A phenylalanine on one of the target's helices lay at the heart of this binding site, with a leucine and a tyrosine nearby. The target was the [ribosomal protein bS18]-alanine N-acetyltransferase from Dasania, possibly a single domain of it, and the binder was a nanobody. All structures and outcomes here were computed with a structural model, so the effects are plausible but untested.

Target sequence: MSTAPLTIRPMQLADVDAVAALNLAATAYPWSPGQFIDSLQSHDCHLLVAGEQLLGFMVLQHSCGESCLLNIAIHPDFHQRGYAHFLLSQGLQRCIGANSSQCYLEVRASNTAAIALYFKTGFEEVGLRKNYYPAVQGREHAKIMIKKLPGSAGDKT

Starting nanobody: QVQLQESGGGLVQAGGSLRLSCAASRSLPSNINMNWYRQPPGMQRELVATIFAGGITFYADSVKGRFTISRDRARNTVYLQMNSLKPEDTGVYYCNAEDDDDDDPNDDDYWGQGTQVTVSS

The predicted pose of the binder on its target:
Amino acid sequence: MSTAPLTIRPMQLADVDAVAALNLAATAYPWSPGQFIDSLQSHDCHLLVAGEQLLGFMVLQHSCGESCLLNIAIHPDFHQRGYAHFLLSQGLQRCIGANSSQCYLEVRASNTAAIALYFKTGFEEVGLRKNYYPAVQGREHAKIMIKKLPGSAGDKT
Amino acid sequence: QVQLQESGGGLVQAGGSLRLSCAASRSLPSNINMNWYRQPPGMQRELVATIFAGGITFYADSVKGRFTISRDRARNTVYLQMNSLKPEDTGVYYCNAEDDDDDDPNDDDYWGQGTQVTVSS
């Protein structure tokens, strides 16, 4: 039943169709399966699962002391249970493990739920890209948000 | 206003067991997720286990199969049963309560003061 523990595990090629379907259910602007396949080759991709049930995913990029959250979603049936915040917090630990000094992201200015999640998780807004995203009528701004990460385990001494 | 108090820490030999308790000063809302964190000496705090409001649990890979989180709502208490303890489990263990509202940036999370666990070889 739903009493199986949550686990976070690496995304595999066999997961791509289910992940793409989840992304389509969660947003009007989903990635294609091809974009997930490309990310498997070059990015840090993980799933949130309970037993065999897929609950969510995240895709992180780590490069040269910085990380970027490229995509994150929780299946709509499981919203408002703390799972998005939990998954993102685990993703930030992965960024720290990759020796990143910060994690950044880009988000549609109209996506108030995601922006609230990012604020709750300790991101702060640092910029705006005008008319960055396509929208139903014209284009939409992107907000740039950053979370500074604590240094390596030795930095606090 | 809610206060969390951990207890049950102490010194134990490797292979031993401890049970930590986290008591809340008053009844918590039903939508509260409860976490155990630990801070090893000289390292940053890390998540150990979570019990979500609906009862589903999460465990860090380093403790799976050895640690069990549980909640007794009638006693306003969350437990961490720690079996097969290793020296690597040494640290200060903190209890944390947070709501399940992902899109509310005004956090209502609460932290205990921590309890020391020392596992000797």
């Amino acid at each position: 039943m739903s009493t199986a523990p949550l686990t976070i595990r690496p995304m595999q090629l066999a997961d791509v169709d289910a992940v793409a379907a989840l992304n389509l259910a969660a947003t009007a602007y989903p990635w294609s399966p091809g974009q997930f396949i490309d990310s498997l080759q070059s990015h840090d991709c993980h799933l949130l699962v309970a037993g065999e049930q897929l609950l969510g995913f995240m895709v992180l990029q780590h490069s040269c002391g910085e990380s970027c959250l490229l995509n994150i979603a929780i299946h709509p049936d499981f919203h408002q249970r703390g799972y998005a915040h939990f998954l993102l917090s685990q993703g930030l630990q992965r960024c720290i493990g990759a020796n990143s000094s910060q994690c950044y992201l880009e988000v549609r200015a109209s996506n108030t739920a995601a922006i609230a999640l990012y604020f709750k998780t300790g991101f702060e807004e640092v910029g705006l890209r005008k008319n960055y995203y396509p929208a139903v009528q014209g284009r939409e701004h992107a907000k740039i948000m950053i979370k500074k990460l604590p240094g390596s385990a030795g930095d606090k001494t | 206003q809610v206060q969390l108090q951990e207890s049950g820490g102490g010194l134990v030999q490797a292979g031993g067991s401890l049970r930590l308790s986290c008591a809340a000063s008053r009844s918590l809302p039903s939508n509260i997720n409860m976490n155990w964190y630990r801070q090893p000496p000289g390292m940053q705090r890390e998540l150990v286990a979570t019990i979500f409001a609906g009862g589903i649990t999460f465990y860090a890979d380093s403790v799976k199969g050895r640690f069990t989180i549980s909640r007794d709502r009638a006693r306003n208490t969350v437990y961490l049963q720690m079996n097969s303890l290793k020296p690597e489990d040494t640290g200060v263990y903190y209890c944390n309560a947070e709501d399940d509202d992902d899109d509310d940036p005004n956090d209502d999370d609460y932290w205990g003061q921590g309890t020391q666990v020392t596992v000797s070889s």

Numbering runs sequentially along each chain rather than by an antibody scheme. At the start, the nanobody's CDR2 residues Phe52, Ile56 and Phe58 covered a patch formed by target Pro5, Leu6, Tyr83 and Phe86. Its aspartate-rich CDR3 ran along target residues 80 to 85 and reached the helix bearing Ala113, Ala116 and Lys120.

## Trial 1: F58Y and P105V

Together, F58Y in CDR2 and P105V in CDR3 were predicted to be harmless, and neither was kept. Tyr58 retained the phenylalanine's contacts with target Leu6 and Phe86 while adding a hydrogen bond to Gln90. Val105 rested on target Ala116 and Phe119, as the proline had. Either both changes mattered little or their effects cancelled.

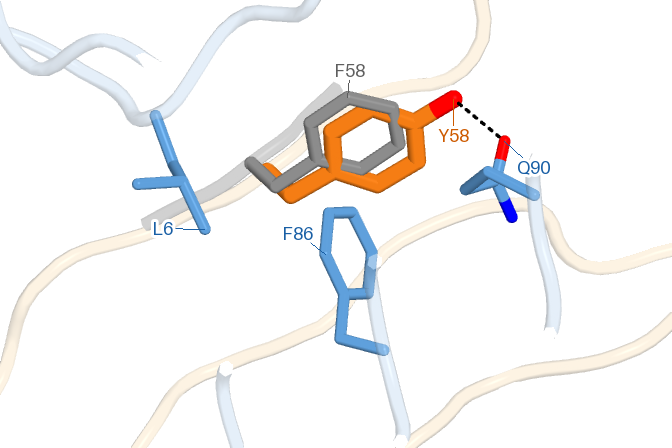
F58Y beside target Leu6, Phe86 and Gln90, with the old side chain gray, the new one orange and target residues blue. Only one of the repeated predictions is pictured each time, with dashes for its possible hydrogen bonds; the text goes by what most predictions agree on, which may be fewer bonds.

## Trial 2: D103Y

D103Y made a better predicted binder, which became the best design so far. Asp103 had hydrogen-bonded to target Gln80 and touched Ala113. The tyrosine lay against both, and nanobody Asp101 picked up a hydrogen bond to Gln80. A broad ring probably covered this partly nonpolar surface better than a small carboxylate.

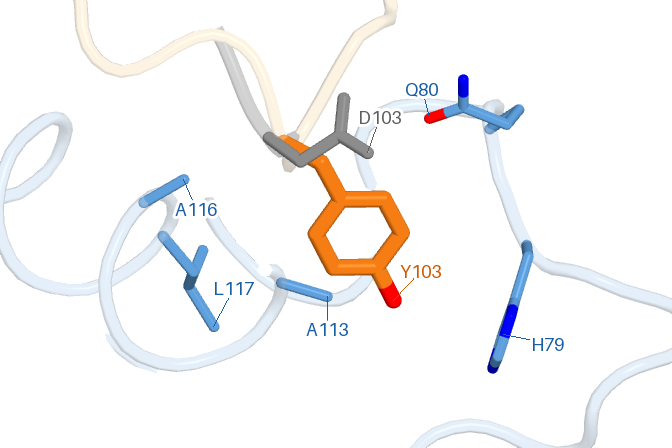
D103Y with target Gln80, Ala113, Ala116 and Leu117.

## Trial 3: F58L

F58L was predicted to be very harmful. Phe58 had sat against target Leu6, Phe86 and Gln90, but with leucine the model could not place the nanobody reliably. Since tyrosine had been tolerated in the first pair, this position seemed to need an aromatic ring, beyond simple hydrophobicity.

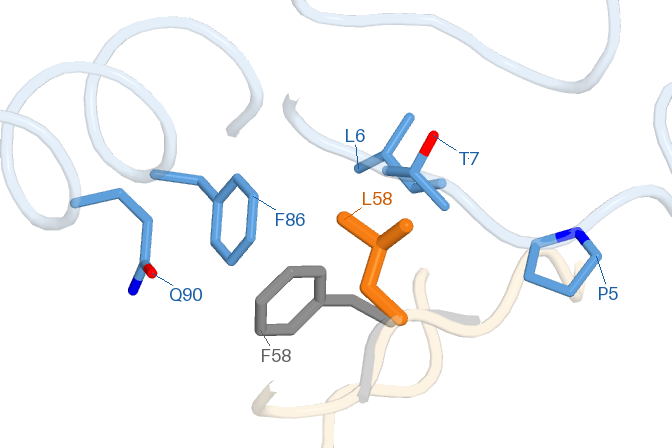
F58L laid onto the earlier design's pose, near target Leu6, Phe86 and Gln90.

## Trial 4: P105T

With P105T, the nanobody was a poorer predicted binder. Threonine kept the proline's contact with target Ala116 and also reached Phe119. However, the hydrogen bonds from nanobody Asp101 to target Gln80 and from Asp102 to the Gly82 backbone disappeared. Proline restricts backbone rotation, so it may have held the preceding stretch of CDR3 in shape.

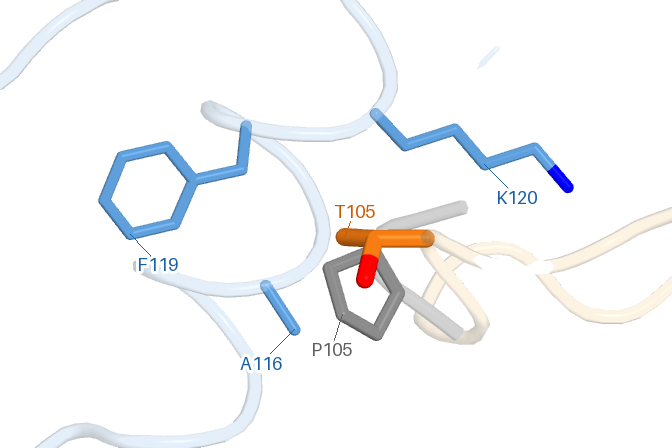
P105T with target Ala116, Phe119 and Lys120.

## Trial 5: I56L

The CDR2 mutation I56L was predicted to be harmful. Isoleucine had nestled against target Pro5, Leu6 and Tyr83. Leucine kept Leu6 but exchanged the others for Ser2 and Ala50, while nanobody Pro105 gained contact with target Lys120. Although the two side chains are the same size, moving the branch away from the backbone apparently worsened the fit.

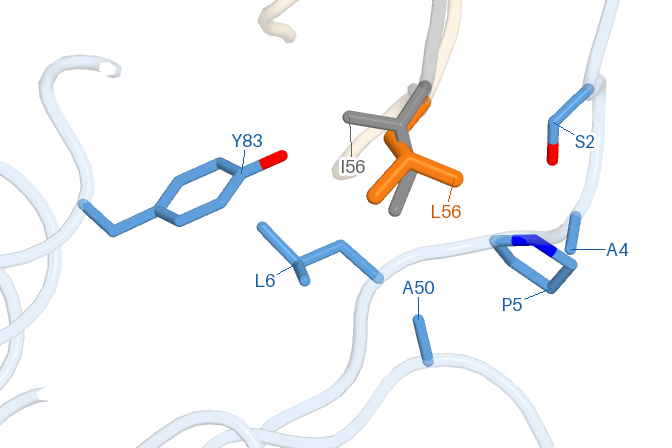
I56L among target Ser2, Pro5, Leu6, Ala50 and Tyr83.

## Trial 6: Y103R

Y103R gave a much poorer predicted binder. Arginine still touched target Ala113 but lost the tyrosine's contact with Gln80. Elsewhere in CDR3, Asp101 and Asp102 lost their hydrogen bonds to target Gln80 and Gly82, and Pro105 left Ala116. A flexible, positively charged chain seemed a poor substitute for the ring in supporting this loop.

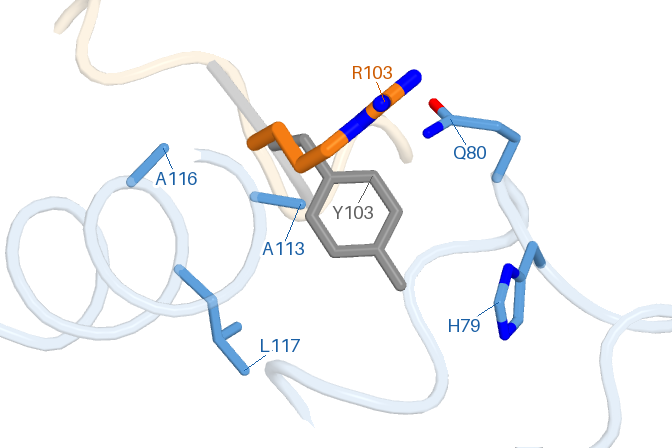
Y103R near target Gln80, Ala113 and Ala116.

## Trial 7: E98K and D101G

The CDR3 pair E98K and D101G was predicted to be strongly harmful. Glu98 had grazed target His85, whereas lysine found no lasting partner. Gly101 could only brush target Gln80, to which the aspartate had hydrogen-bonded. Nanobody Asp99 also lost its salt bridge to target Lys120, and Ile56 slipped off Pro5 and Tyr83. The charge reversal, the added flexibility or both could have been responsible.

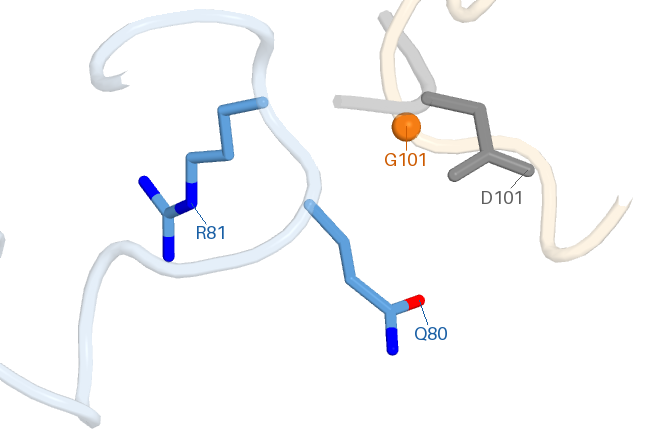
D101G with target Gln80 and Arg81.

## Trial 8: I56R and D108Y

Combining I56R with D108Y was predicted to be harmless, and the best design so far stayed unchanged. Arg56 kept the isoleucine's contacts with target Pro5 and Leu6, reached Ala50, and hydrogen-bonded to Ser2, Tyr83 and the Ala4 backbone. Nanobody position 108 made no lasting contact before or after. The new bonds brought no net gain, perhaps because ordering a long side chain and stripping away its water carry costs.

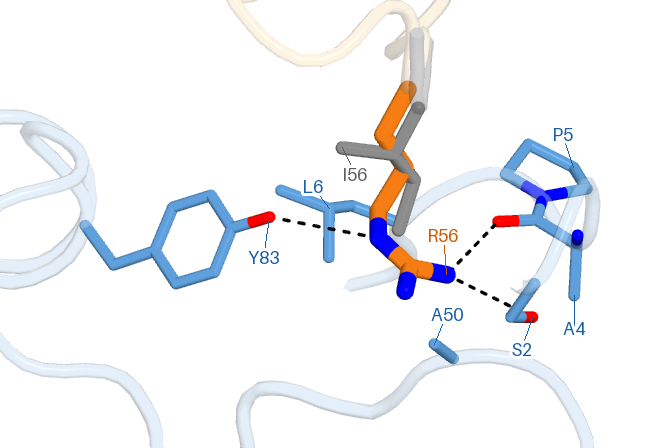
I56R among target Ser2, Ala4, Pro5, Leu6, Ala50 and Tyr83.

## Trial 9: F52L and Y103F

A far poorer predicted binder resulted from F52L with Y103F. Phe52 had covered target Leu6, Tyr83 and Phe86, and Tyr103 had lain on Gln80 and Ala113. The variant had no dependable placement on the target. Losing a CDR2 ring resembled F58L, but the missing hydroxyl at position 103 could not be excluded as a cause.

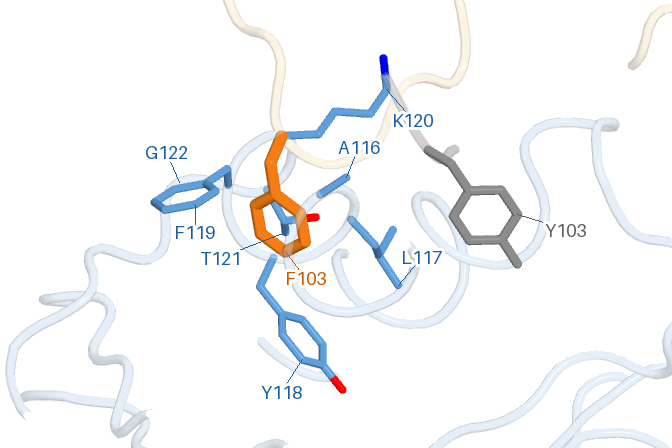
Y103F laid onto the earlier design's pose, with target residues Ala116 to Gly122.

## Trial 10: D101E

D101E was predicted to be very harmful. The aspartate had hydrogen-bonded to target Gln80, whereas the glutamate bonded only through its backbone, to Lys120. With the charge unchanged, side-chain length probably mattered, though the contacts alone did not explain so large a loss.

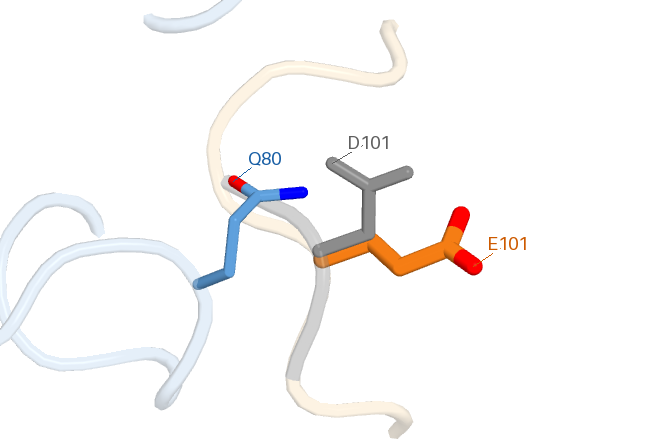
D101E beside target Gln80.

## Trial 11: P105V

On its own, P105V produced a poorer predicted binder. Like threonine, valine added target Phe119 to the proline's Ala116 contact, while nanobody Asp101 and Asp102 lost their hydrogen bonds to target Gln80 and Gly82. This again suggested that proline shaped the loop. The earlier tolerance of valine might have depended on Tyr58 or on having aspartate at position 103.

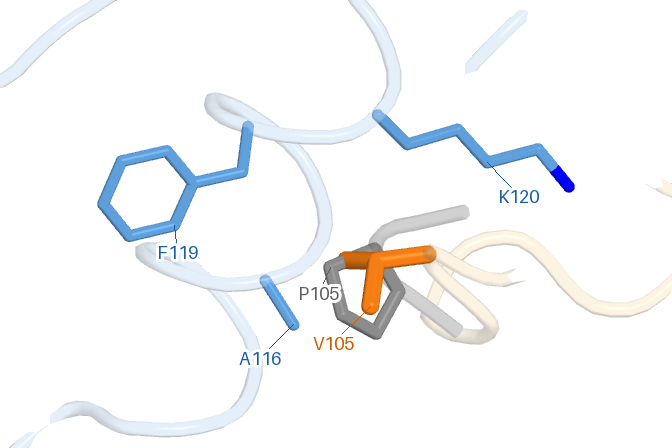
P105V with target Ala116, Phe119 and Lys120.

## Trial 12: Y103S

The model predicted Y103S to be harmful. Where tyrosine had lain against target Gln80 and Ala113, serine merely skimmed them and Ala116. The hydrogen bonds of nanobody Asp101 and Asp102 to target Gln80 and Gly82 vanished again. A hydroxyl without the ring apparently could not fill the space.

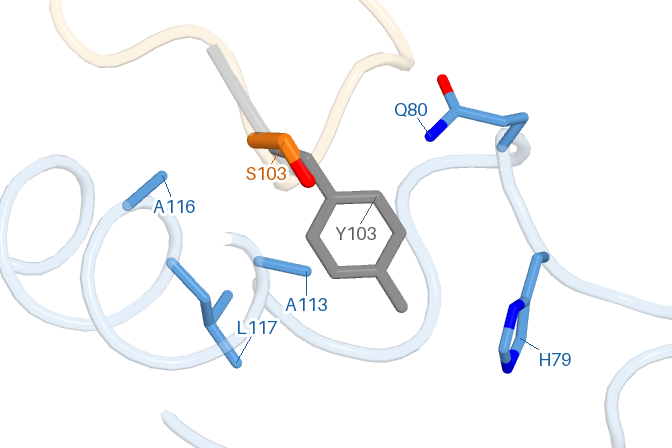
Y103S near target Gln80, Ala113 and Ala116.

## Trial 13: G54D

G54D in CDR2 was predicted to be helpful and joined D103Y in the best design so far. Glycine had made no lasting contact, but aspartate formed a salt bridge with target Arg81 and a hydrogen bond with Tyr83. A short acid suited this pairing of a positive charge and a hydroxyl, and the gain evidently outweighed nanobody Ile56 losing touch with target Pro5.

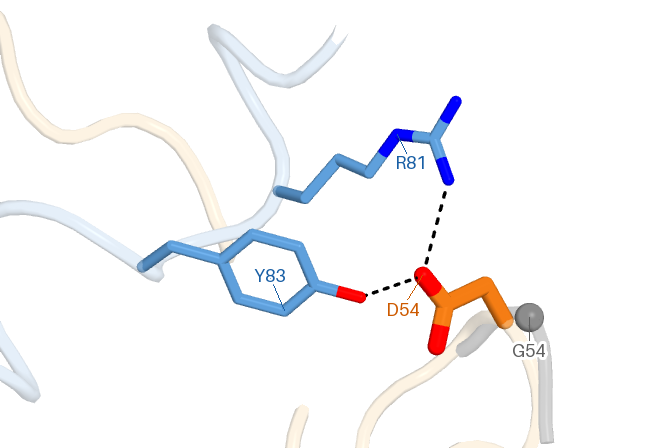
G54D with target Arg81 and Tyr83.

## Trial 14: Y103G

Y103G left the nanobody a much poorer predicted binder. In the best design so far, Tyr103 rested on target Gln80, Ala113 and Leu117. Glycine only grazed Ala116, Leu117 and Lys120, and nanobody Asp102 lost its hydrogen bond to the target Gly82 backbone. Removing the side chain probably both uncovered the surface and loosened CDR3.

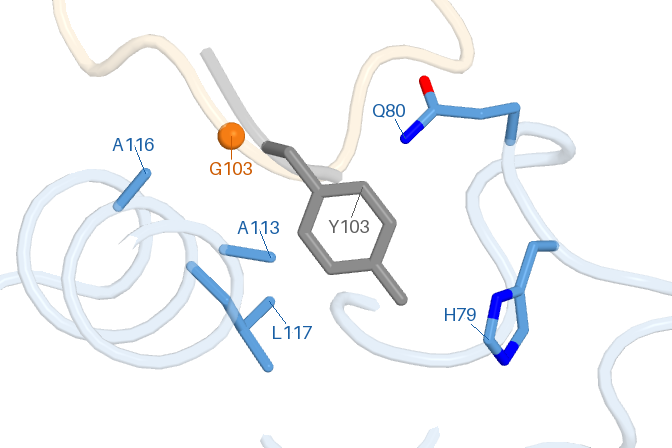
Y103G near target Gln80, Ala113, Ala116 and Leu117.

## Trial 15: I56V and D100N

I56V with D100N yielded a better predicted binder, and both mutations were kept. Valine retained the isoleucine's contact with target Leu6 but gave up Met1. Asp100 had lain against target Gln80 and Arg81, with backbone bonds to Arg81 and Gly82. Asn100 kept the Arg81 packing and Gly82 bond, but swapped the Arg81 bond for one to the Gln80 backbone. An amide can donate hydrogen bonds, unlike a carboxylate, and valine preserves isoleucine's branching, but neither mutation could be credited alone.

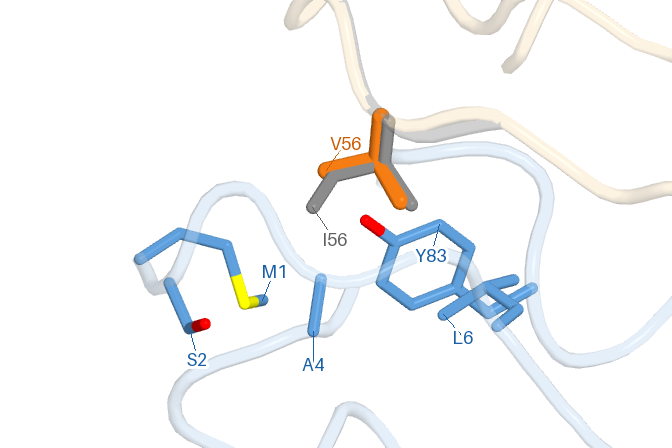
I56V near target Met1, Leu6 and Tyr83.

The best design overall carried G54D, I56V, D100N and D103Y. It was a far better predicted binder than the starting nanobody, with a confidently modelled interface.

Final nanobody: QVQLQESGGGLVQAGGSLRLSCAASRSLPSNINMNWYRQPPGMQRELVATIFADGVTFYADSVKGRFTISRDRARNTVYLQMNSLKPEDTGVYYCNAEDNDDYDPNDDDYWGQGTQVTVSS

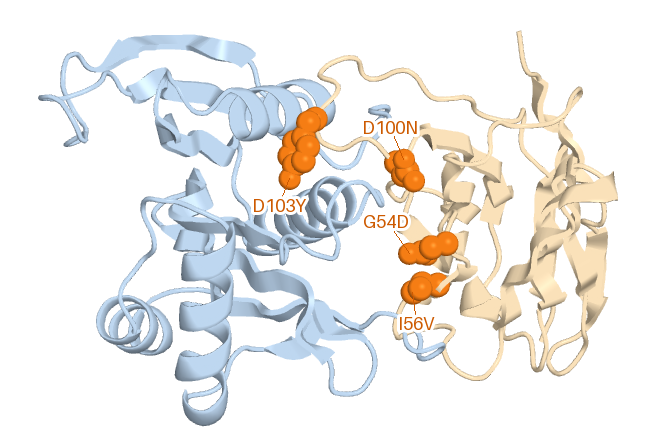
The final complex, with the target pale blue, the nanobody pale orange and the side chains that differ from the start as orange spheres.

For this target, the predictions favored an aromatic CDR2 over the Leu6, Tyr83 and Phe86 patch. Nanobody position 58 appeared to need a ring, and Phe52 was best retained, although it was never changed alone. Asp54 complemented target Arg81 and Tyr83, while the Thr57 backbone paired with that of Leu6. At position 56, the best designs used isoleucine or valine, and arginine was tolerated within a pair.

In CDR3, the predictions favored Tyr103 against target Ala113, Pro105 against Ala116, and short polar side chains along the Gln80 to His85 stretch: Asn100 (tested only with Val56), Asp101 and Asp102. Nanobody Glu98 and Asp99 met target His85 and Lys120 in the final model. The changes to avoid were leucine at 56 or 58, glutamate at 101, small or positively charged residues at 103, threonine or valine at 105, and the pairs E98K with D101G and F52L with Y103F. Extra contacts at one position did not ensure better predicted binding, especially when neighbouring residues lost theirs.